# Fitting a Nanobody to a MobA/MobL Domain Protein

## The surface to be covered

The target is a MobA/MobL domain-containing protein from Hyphomicrobiales, a family known for its role in mobilizing plasmids. The binder, a nanobody, covers a mostly nonpolar surface on it. Val31, His32 and Ile106 lie on strands and Ala80, Gln83 and Leu84 on helices, while loops supply Tyr76, Phe120, Trp114 and the stretch from Pro109 to Ile111. Charged residues line this surface: Arg28 on one side, and Glu112, Asp115, Asp116 and Arg118 on another.

Everything said here about structure and binding is computed; none of it has been measured.

Target sequence: MVAMAAYRAGQRLTDERRGIDVDFRRRRGVVHAEILAPEGSADWLLDRETLWNGVERMETRRDAQLAREINMALPYELNADEQLALVRSFVLEQFVSLGMVADIAIHAPVIEKWDDPRNFHAHVLLTMR

Starting nanobody sequence: QVQLVESGGGLVQAGDSLRLSCAASGRTFDILALGWFRQAPGKERERVASITTTWDVTDYADSVKGRFTISRDNAKRTLYLQMNTLKPEDTAVYYCAAMDKKLGNYWGQGTQVTVSS

Computed backbone of the complex, before any changes:
């Protein structure tokens, strides 16, 4: 989970179970990363490293499914603020309202070969209840 | 009908800086990306830098990373290329490019940058 969260968010996180750092800060096209949590949640749940190391520790109990991932295509016609609002409102209404913590990341295309840059998407990592 | 006009080129010495500008005029529909290309005599045109318009995602050729910065001012409809620590290898005609969903790709006429040692 820690490596997956680091990869989606384009960040460097310490994987405590493996005793290593995973570093995806050079990943291109990660334009936004944010954790959304139920109102009144502890502030440390909003820390990506702490959150996903905690989720991995729970996996040692033979309950293997502690997270889910959702991929969302985003309309290229929306500007950056509109894309963000769409993702945030959907995730808050559909998942966070049920008590889940969501780690969202927005990926935008990078032009390497002067090719059409219209493939925007969001990755959403969800804690299980 | 869409015109791109580059400016800011010239003759400079190695180590100097220049800033190129590209002004867009005419009607456009959906600009998806903007970029700078360059062509030295006898060589193929190469991409120098690009920027997308939704999230301003930039990309650079390896030869210019850390030295060049692409930016834009949407209100002025202007694209910029800040070129720092110029080298003789940067000598080329520099072209502004735009990718429009409906109108396709547009190119300026180019501006000469010459870097002497």
């Amino acid at each position: 989970m820690v490596a997956m969260a680091a990869y989606r968010a384009g960040q460097r996180l310490t994987d405590e179970r493996r005793g290593i750092d995973v570093d995806f800060r050079r990943r291109r096209g990660v334009v936004h990363a944010e954790i959304l949590a139920p109102e009144g949640s502890a502030d440390w749940l909003l820390d990506r490293e702490t959150l996903w190391n905690g989720v991995e520790r729970m996996e040692t109990r033979r309950d293997a499914q502690l997270a889910r991932e959702i991929n969302m295509a985003l309309p290229y016609e929306l500007n950056a603020d509109e894309q963000l609002a769409l993702v945030r409102s959907f995730v808050l209404e559909q998942f966070v309202s049920l008590g889940m913590v969501a780690d969202i990341a927005i990926h935008a295309p990078v032009i390497e070969k002067w090719d059409d840059p219209r493939n925007f998407h969001a990755h959403v990592l969800l804690t299980m209840r | 009908q869409v015109q791109l006009v580059e400016s800011g080129g010239g003759l400079v010495q190695a180590g100097d800086s220049l800033r190129l500008s590209c002004a867009a005029s005419g009607r456009t529909f959906d600009i998806l990306a903007l970029g700078w290309f360059r062509q030295a005599p006898g060589k193929e045109r190469e991409r120098v830098a690009s920027i997308t318009t939704t999230w301003d995602v930039t990309d650079y050729a390896d030869s210019v990373k850390g030295r060049f910065t692409i930016s834009r001012d949407n209100a002025k409809r202007t694209l910029y290329l800040q070129m720092n620590t110029l080298k003789p290898e940067d000598t080329a005609v520099y072209y502004c490019a735009a990718m429009d969903k409906k109108l396709g790709n547009y190119w300026g006429q180019g501006t000469q940058v010459t870097v002497s040692s």

Residues are numbered sequentially along each chain, not by an antibody scheme. Each trial applies its substitutions to the running best, the most favorably predicted design so far, which at first is the starting nanobody.

## CDR2, with neighbors in CDR1 and CDR3

Trial 1 combines p.Ala33Tyr, p.Trp55Gln and p.Lys101Ser. In the binder, Ala33 (CDR1) touches target Ile111 and Trp114. Trp55 (CDR2) is buried among Val31, His32, Ala80, Ile106 and Phe120, with a hydrogen bond to Gln83. Lys101 (CDR3) lies along Tyr76 and hydrogen-bonds to it, though close to the like-charged Arg118. When the three are introduced into the running best, predicted binding to the target declines sharply. The model gives no dependable placement for the new residues. Swapping a large aromatic for polar glutamine on a nonpolar surface probably hurts, but the trial cannot divide the blame. The starting design remains the running best.

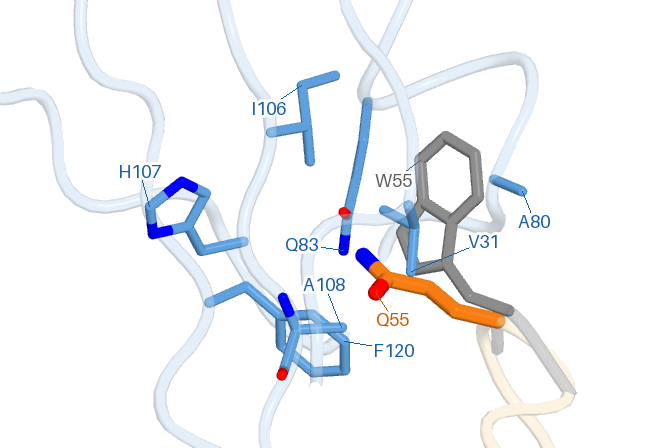
Binder p.Trp55Gln, laid onto the earlier design's pose, with the old side chain in gray, the new one in orange and target residues Val31, Ala80, Gln83, Ile106 and Phe120 among those in blue. The close-ups each come from a single predicted structure, whose polar contacts are dashed; some don't hold up in repeat predictions, and the text doesn't count them.

Trial 2 pairs two CDR2 substitutions, p.Thr54Ile and p.Val57Trp. Thr54 touches target Asn79 and Phe120; Val57 reaches only Val110. The likely effect of the pair is that binding gets stronger, according to the prediction. Ile54 keeps both of its contacts and adds Tyr76, while Trp57 spreads over Arg28, Gly29, Val31, Ala108 and Val110. Binder residues Arg47 and Ser50 each lose a hydrogen bond to the target's backbone, so the gain has a cost. The added nonpolar surface is a plausible reason for the improvement, though the two substitutions are not separated. Both are carried forward.

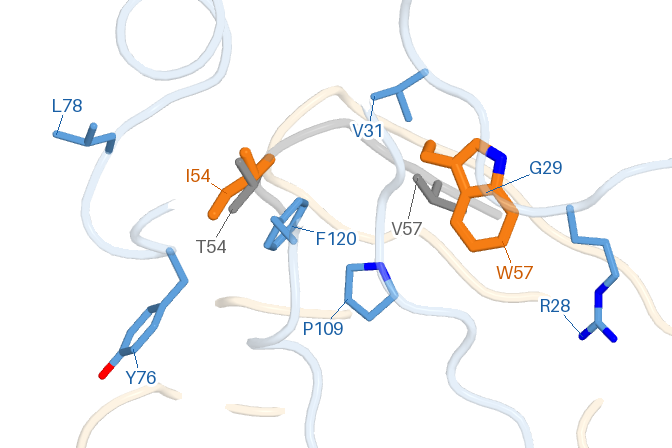
Binder p.Thr54Ile and p.Val57Trp, with target residues Arg28, Gly29, Val31, Tyr76 and Phe120 among those drawn.

Trial 3 brings p.Leu34Ile in CDR1 and p.Asp59Trp at the end of CDR2. Leu34 makes only slight contact with target Trp114, whereas Asp59 forms a salt bridge with Arg28. Were the binder to take on both, the predicted result would be a large loss of binding. Neither new residue has a trustworthy position in the model. Tryptophan carries no negative charge to pair with Arg28, which may be the main problem, although Leu34 changed too. The running best stays as it was.

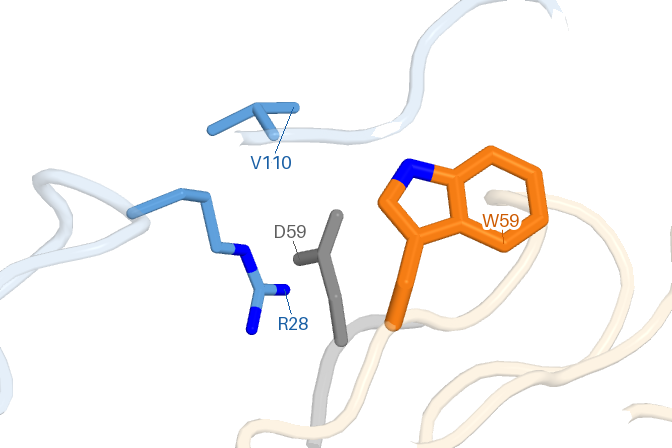
Binder p.Asp59Trp, with target residues Arg28 and Val110.

## CDR3 and CDR1 around Trp114

Trial 4 makes one substitution, p.Ala97Met, at the base of CDR3, where the small Ala97 sits against target Trp114. p.Ala97Met, compared with the running best, is predicted to reduce affinity for the target greatly. Met97 holds no steady contact with the target at all. The longer side chain may simply not fit where alanine did. The substitution is dropped.

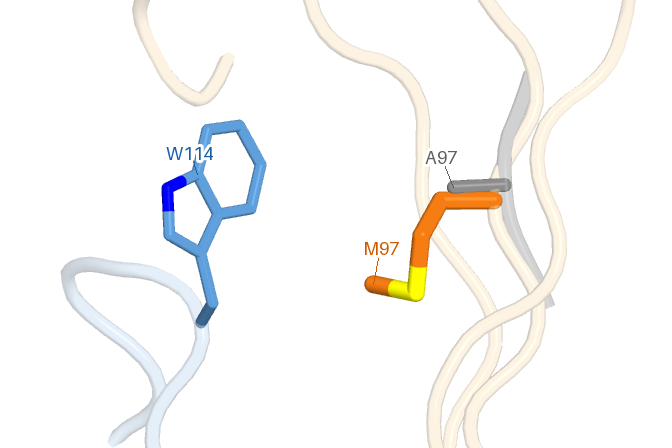
Binder p.Ala97Met, with target residue Trp114.

Trial 5 turns to CDR1 with p.Gly35Ile. Gly35 has no side chain and only grazes target Trp114. Logged p.Gly35Ile. Predicted affinity for the target: improved. Ile35 now rests against both Ile111 and Trp114, and binder Ser50 regains its hydrogen bond to the backbone of Ile111. In exchange, Ala33 lets go of Trp114 and Thr52 of Phe120. Since this substitution stands alone, the predicted gain belongs to it, probably because a nonpolar side chain now fills space beside nonpolar neighbors. Ile35 joins the running best.

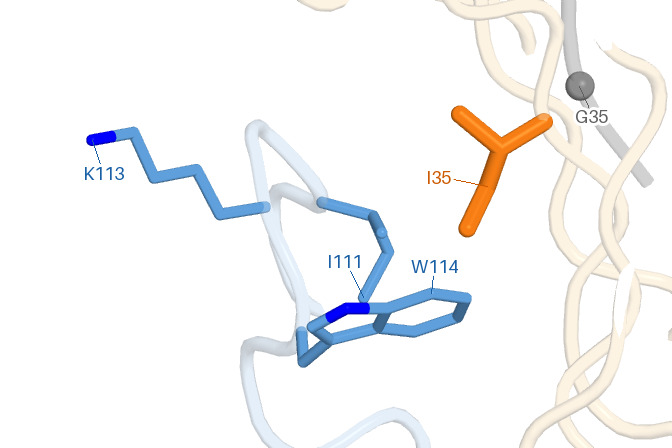
Binder p.Gly35Ile, with target residues Ile111, Lys113 and Trp114.

Trial 6 joins p.Ala33Ile in CDR1 to p.Asn105Ser in CDR3. Ala33 now has only light contact with target Ile111 and Pro117, and Asn105 lies against Trp114. When both are introduced into the running best, predicted binding to the target declines severely. The new residues cannot be placed with confidence. Isoleucine is bulkier than alanine and may be too large for position 33, but the serine could also contribute. Neither change is kept.

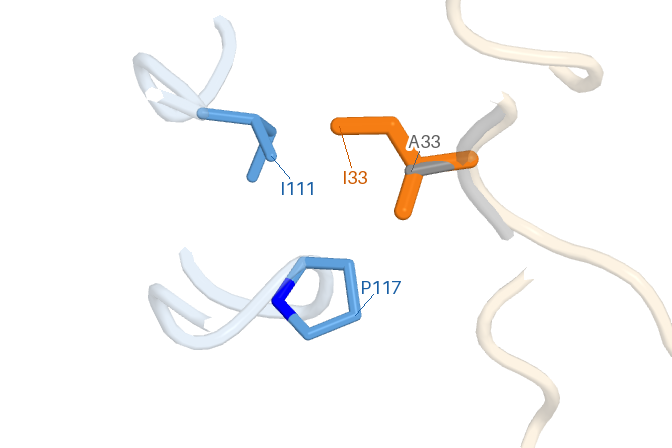
Binder p.Ala33Ile, laid onto the earlier design's pose, with target residues Ile111 and Pro117.

## CDR3 over Tyr76, and the residues facing Trp114

Trial 7 combines p.Asp30Ser, p.Lys101Gly and p.Asn105Asp. Asp30, in CDR1, has no steady contact with the target; Lys101 lies along Tyr76, and Asn105 against Trp114. The likely effect of the three together is that binding gets much weaker, by the model's estimate. No reliable arrangement of the new residues emerges. Glycine has no side chain with which to cover Tyr76, a possible reason, but the trial alone cannot single it out. The running best is unchanged.

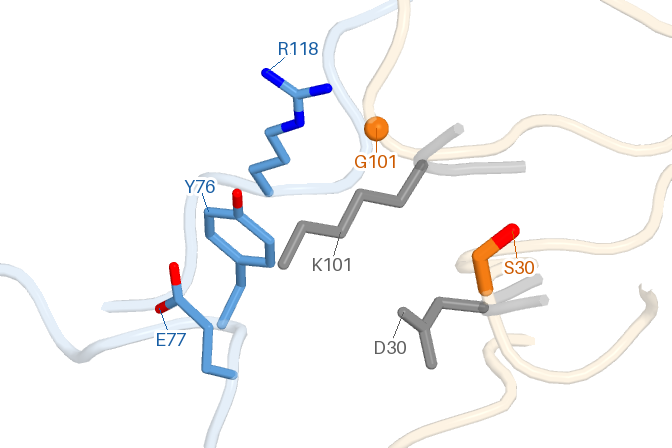
Binder p.Lys101Gly and p.Asp30Ser, laid onto the earlier design's pose, with target residues Tyr76, Glu77 and Arg118.

Trial 8 changes p.Ile35Met, p.Thr52Ala and p.Asn105Leu. Ile35 touches target Ile111 and Trp114, Thr52 touches Pro109, and Asn105 touches Trp114. Were the binder to take on all three, the predicted result would be a large loss of binding. With no dependable placement for any of them, the contacts do not explain why, and no single substitution can be blamed. The earlier residues stay.

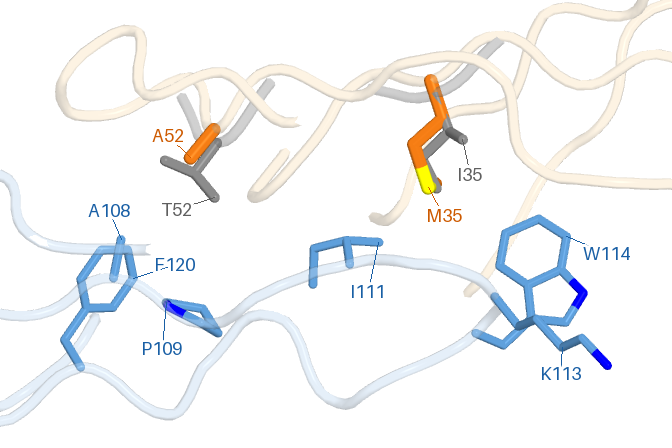
Binder p.Ile35Met and p.Thr52Ala, laid onto the earlier design's pose, with target residues Pro109, Ile111, Trp114 and Phe120 among those drawn.

Trial 9 repeats p.Asp30Ser and p.Lys101Gly, this time leaving Asn105 alone. As before, Asp30 has no steady contact with the target and Lys101 covers Tyr76. The pair, compared with the running best, is predicted to reduce affinity for the target greatly. Again the new residues have no trustworthy position. The aspartate at 105 is therefore not needed for a large predicted loss. Suspicion leans toward Lys101, the only one of the two with a steady contact to lose. Neither substitution is carried forward.

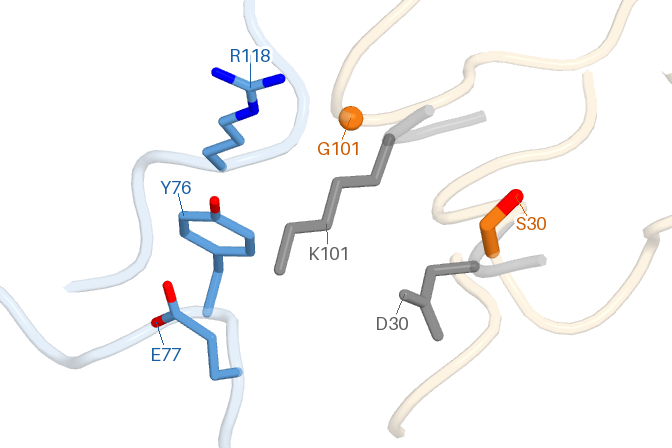
Binder p.Lys101Gly and p.Asp30Ser without the change at 105, laid onto the earlier design's pose, with target residues Tyr76, Glu77 and Arg118.

Trial 10 places two aromatics in CDR1, p.Ala33Trp and p.Ile35Phe. Ala33 makes slight contact with target Ile111 and Pro117; Ile35 touches Ile111 and Trp114. Logged p.Ala33Trp with p.Ile35Phe. Predicted affinity for the target: much worsened. Yet Trp33 gains contacts with Pro109, Ile111 and Pro117, plus a hydrogen bond to the backbone of Pro117. The losses lie nearby: Phe35 no longer meets Trp114, nor does binder Phe37, and Arg47 gives up its contacts with Ile111 and Glu112. Two larger rings may crowd their neighbors out of place. New contacts at one residue do not guarantee a better interface, and the running best stands.

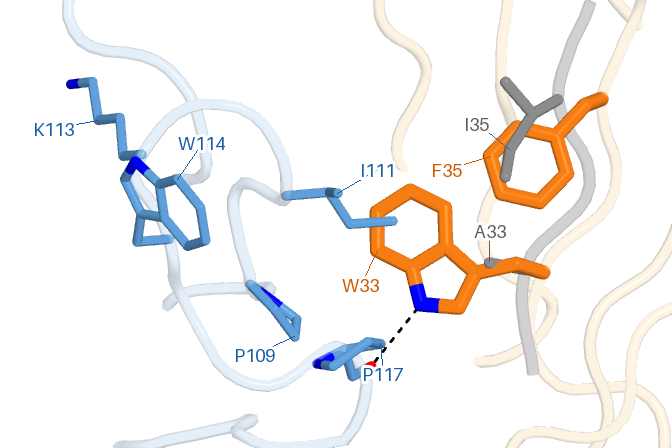
Binder p.Ala33Trp and p.Ile35Phe, with target residues Pro109, Ile111, Trp114 and Pro117 among those drawn.

Trial 11 tests p.Lys101Gly by itself. Lys101 rests against target Tyr76. When p.Lys101Gly is introduced into the running best, predicted binding to the target declines sharply. The glycine has no confident placement. This substitution is thus enough on its own for a large predicted loss, plausibly because the side chain covering Tyr76 is gone. Lys101 remains.

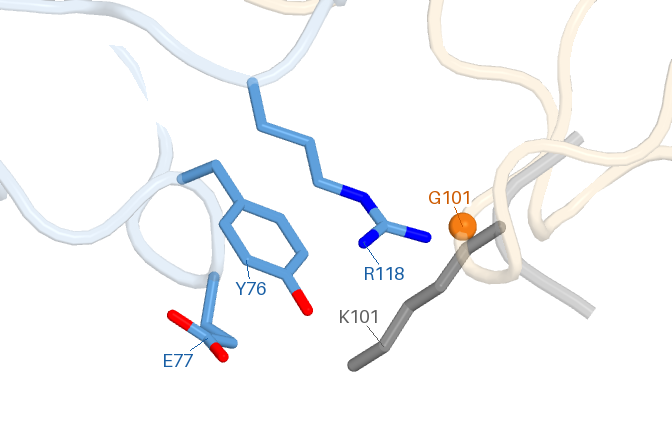
Binder p.Lys101Gly alone, laid onto the earlier design's pose, with target residues Tyr76, Glu77 and Arg118.

## The CDR2 contacts, and CDR3 beside Asp115 and Asp116

Trial 12 returns to CDR2 with p.Ile54Ala and p.Asp59Glu. Ile54 sits among target Tyr76, Asn79, Ala80 and Phe120, and Asp59 keeps its salt bridge with Arg28. The likely effect of the pair is that binding gets much weaker, the model suggests. Neither residue is placed reliably. Alanine offers less nonpolar surface than isoleucine, which may matter here. Glutamate keeps the negative charge but is longer, and its share of the loss is unknown. Both changes are dropped.

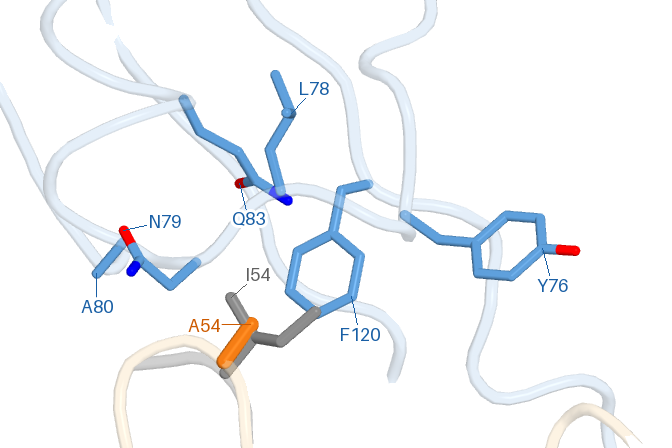
Binder p.Ile54Ala, with target residues Tyr76, Asn79, Ala80 and Phe120 among those drawn.

Trial 13 combines p.Thr58Ala in CDR2 with p.Met99Lys and p.Asn105Asp in CDR3. Thr58 has no steady contact with the target, Met99 touches Trp114 and Pro117, and Asn105 lies against Trp114. Were the binder to take on all three, the predicted result would be an improvement in binding. Lys99 keeps both contacts and adds Asp115, Asp105 hydrogen-bonds to Trp114, and Ala58 still touches nothing steadily. Elsewhere, binder Leu103 now meets Asp116, while Ile35 loses Ile111 but keeps Trp114. A positive lysine beside a negative aspartate is a likely help, though the three are not separated. All three are carried forward.

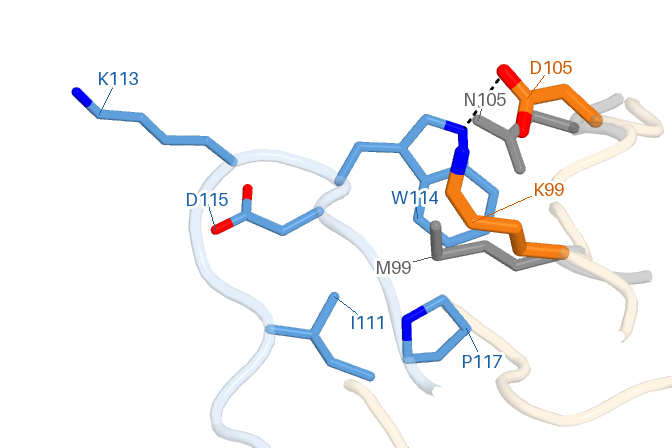
Binder p.Met99Lys and p.Asn105Asp, with target residues Trp114, Asp115 and Pro117 among those drawn.

Trial 14 changes p.Ile35Thr, p.Leu103Asp and p.Asp105Leu. Ile35 rests against target Trp114, Leu103 against Asp116 and Arg118, and Asp105 hydrogen-bonds to Trp114. The trio, compared with the running best, is predicted to reduce affinity for the target. Thr35 keeps only faint contact, with Ile111; Leu105 still touches Trp114 but without the hydrogen bond; and Asp103 sits near the like-charged Asp116. That repulsion may contribute, alongside the other changes. The running best holds.

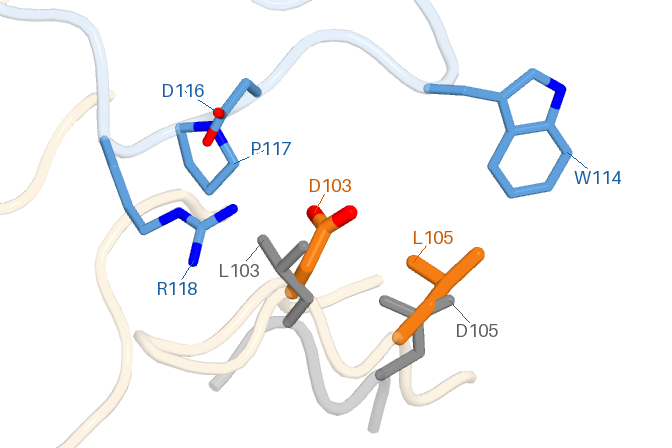
Binder p.Leu103Asp and p.Asp105Leu, with target residues Trp114, Asp116, Pro117 and Arg118.

## Ile54 and Ala97, then the Arg28 pairing

Trial 15 trims two side chains, p.Ile54Val and p.Ala97Gly. Ile54 touches target Tyr76, Asn79, Ala80 and Phe120; Ala97 touches Trp114. Logged p.Ile54Val with p.Ala97Gly. Predicted affinity for the target: about the same. Val54 gives up only Tyr76, and Gly97 retains a trace of contact with Trp114. Binder Lys99 gains a hydrogen bond to the backbone of Asp115, which may help offset the losses. With no clear gain, neither substitution is carried forward.

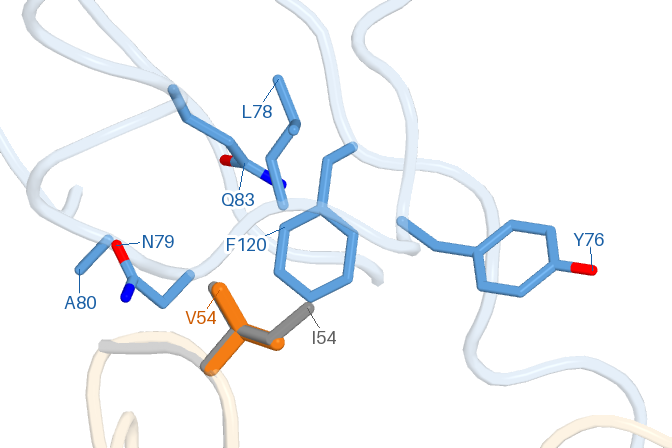
Binder p.Ile54Val, with target residues Tyr76, Asn79, Ala80 and Phe120 among those drawn.

Trial 16 makes the single substitution p.Asp59Tyr, replacing the partner in the salt bridge with target Arg28. When p.Asp59Tyr is introduced into the running best, predicted binding to the target declines sharply. Tyr59 does hydrogen-bond to Arg28 and touches Val110 and Glu112, and binder Arg47 and Ser50 regain hydrogen bonds to the target's backbone. The likeliest reason is the lost negative charge opposite Arg28, which these contacts do not seem to repay. Asp59 stays.

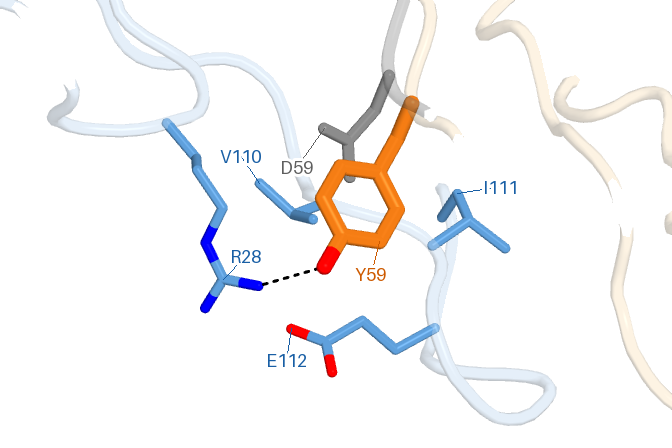
Binder p.Asp59Tyr, with target residues Arg28, Val110, Ile111 and Glu112.

The overall best is therefore the design from trial 13. It carries p.Thr54Ile, p.Val57Trp, p.Gly35Ile, p.Thr58Ala, p.Met99Lys and p.Asn105Asp, and is predicted to bind far better than the starting nanobody.

Final nanobody sequence: QVQLVESGGGLVQAGDSLRLSCAASGRTFDILALIWFRQAPGKERERVASITTIWDWADYADSVKGRFTISRDNAKRTLYLQMNTLKPEDTAVYYCAAKDKKLGDYWGQGTQVTVSS

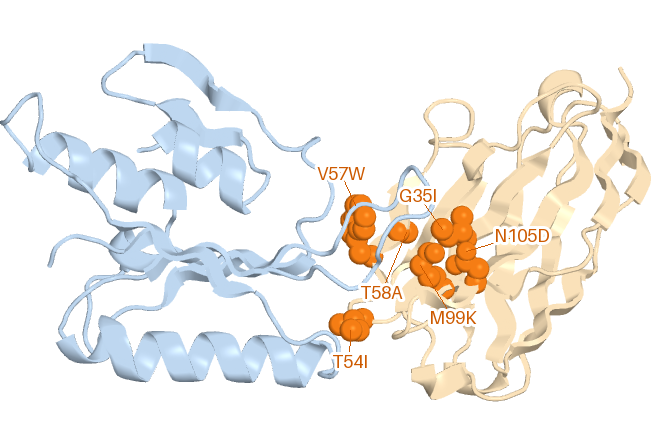
The whole final complex, with the target in pale blue, the binder in pale orange and the side chains that differ from the start as orange spheres.

## What this target wants from a binder

In CDR2, the predictions favor broad nonpolar side chains: Ile54 near Tyr76 and Phe120, Trp55 in the pocket by Gln83, and Trp57 across Gly29 and Val110. Valine at 54 appears tolerable, while alanine there and glutamine at 55 appear only in losing combinations. Position 59 calls for aspartate opposite Arg28; tyrosine fails there even alone, and glutamate remains unresolved.

Around Trp114, the predictions favor isoleucine over glycine at 35. Methionine, phenylalanine and threonine at 35 all sit in combinations that lose. Position 97 should stay small, since methionine alone is costly. Position 33 probably should too, though every larger residue tried there came with other changes.

In CDR3, Lys101 is worth keeping over Tyr76, because glycine alone brings a large predicted loss. Lys99 suits the neighborhood of Asp115, and Asp105 can hydrogen-bond to Trp114, though their benefit is known only as part of a trio. A negative charge at 103, facing Asp116, is best avoided, with the same caution about combined changes.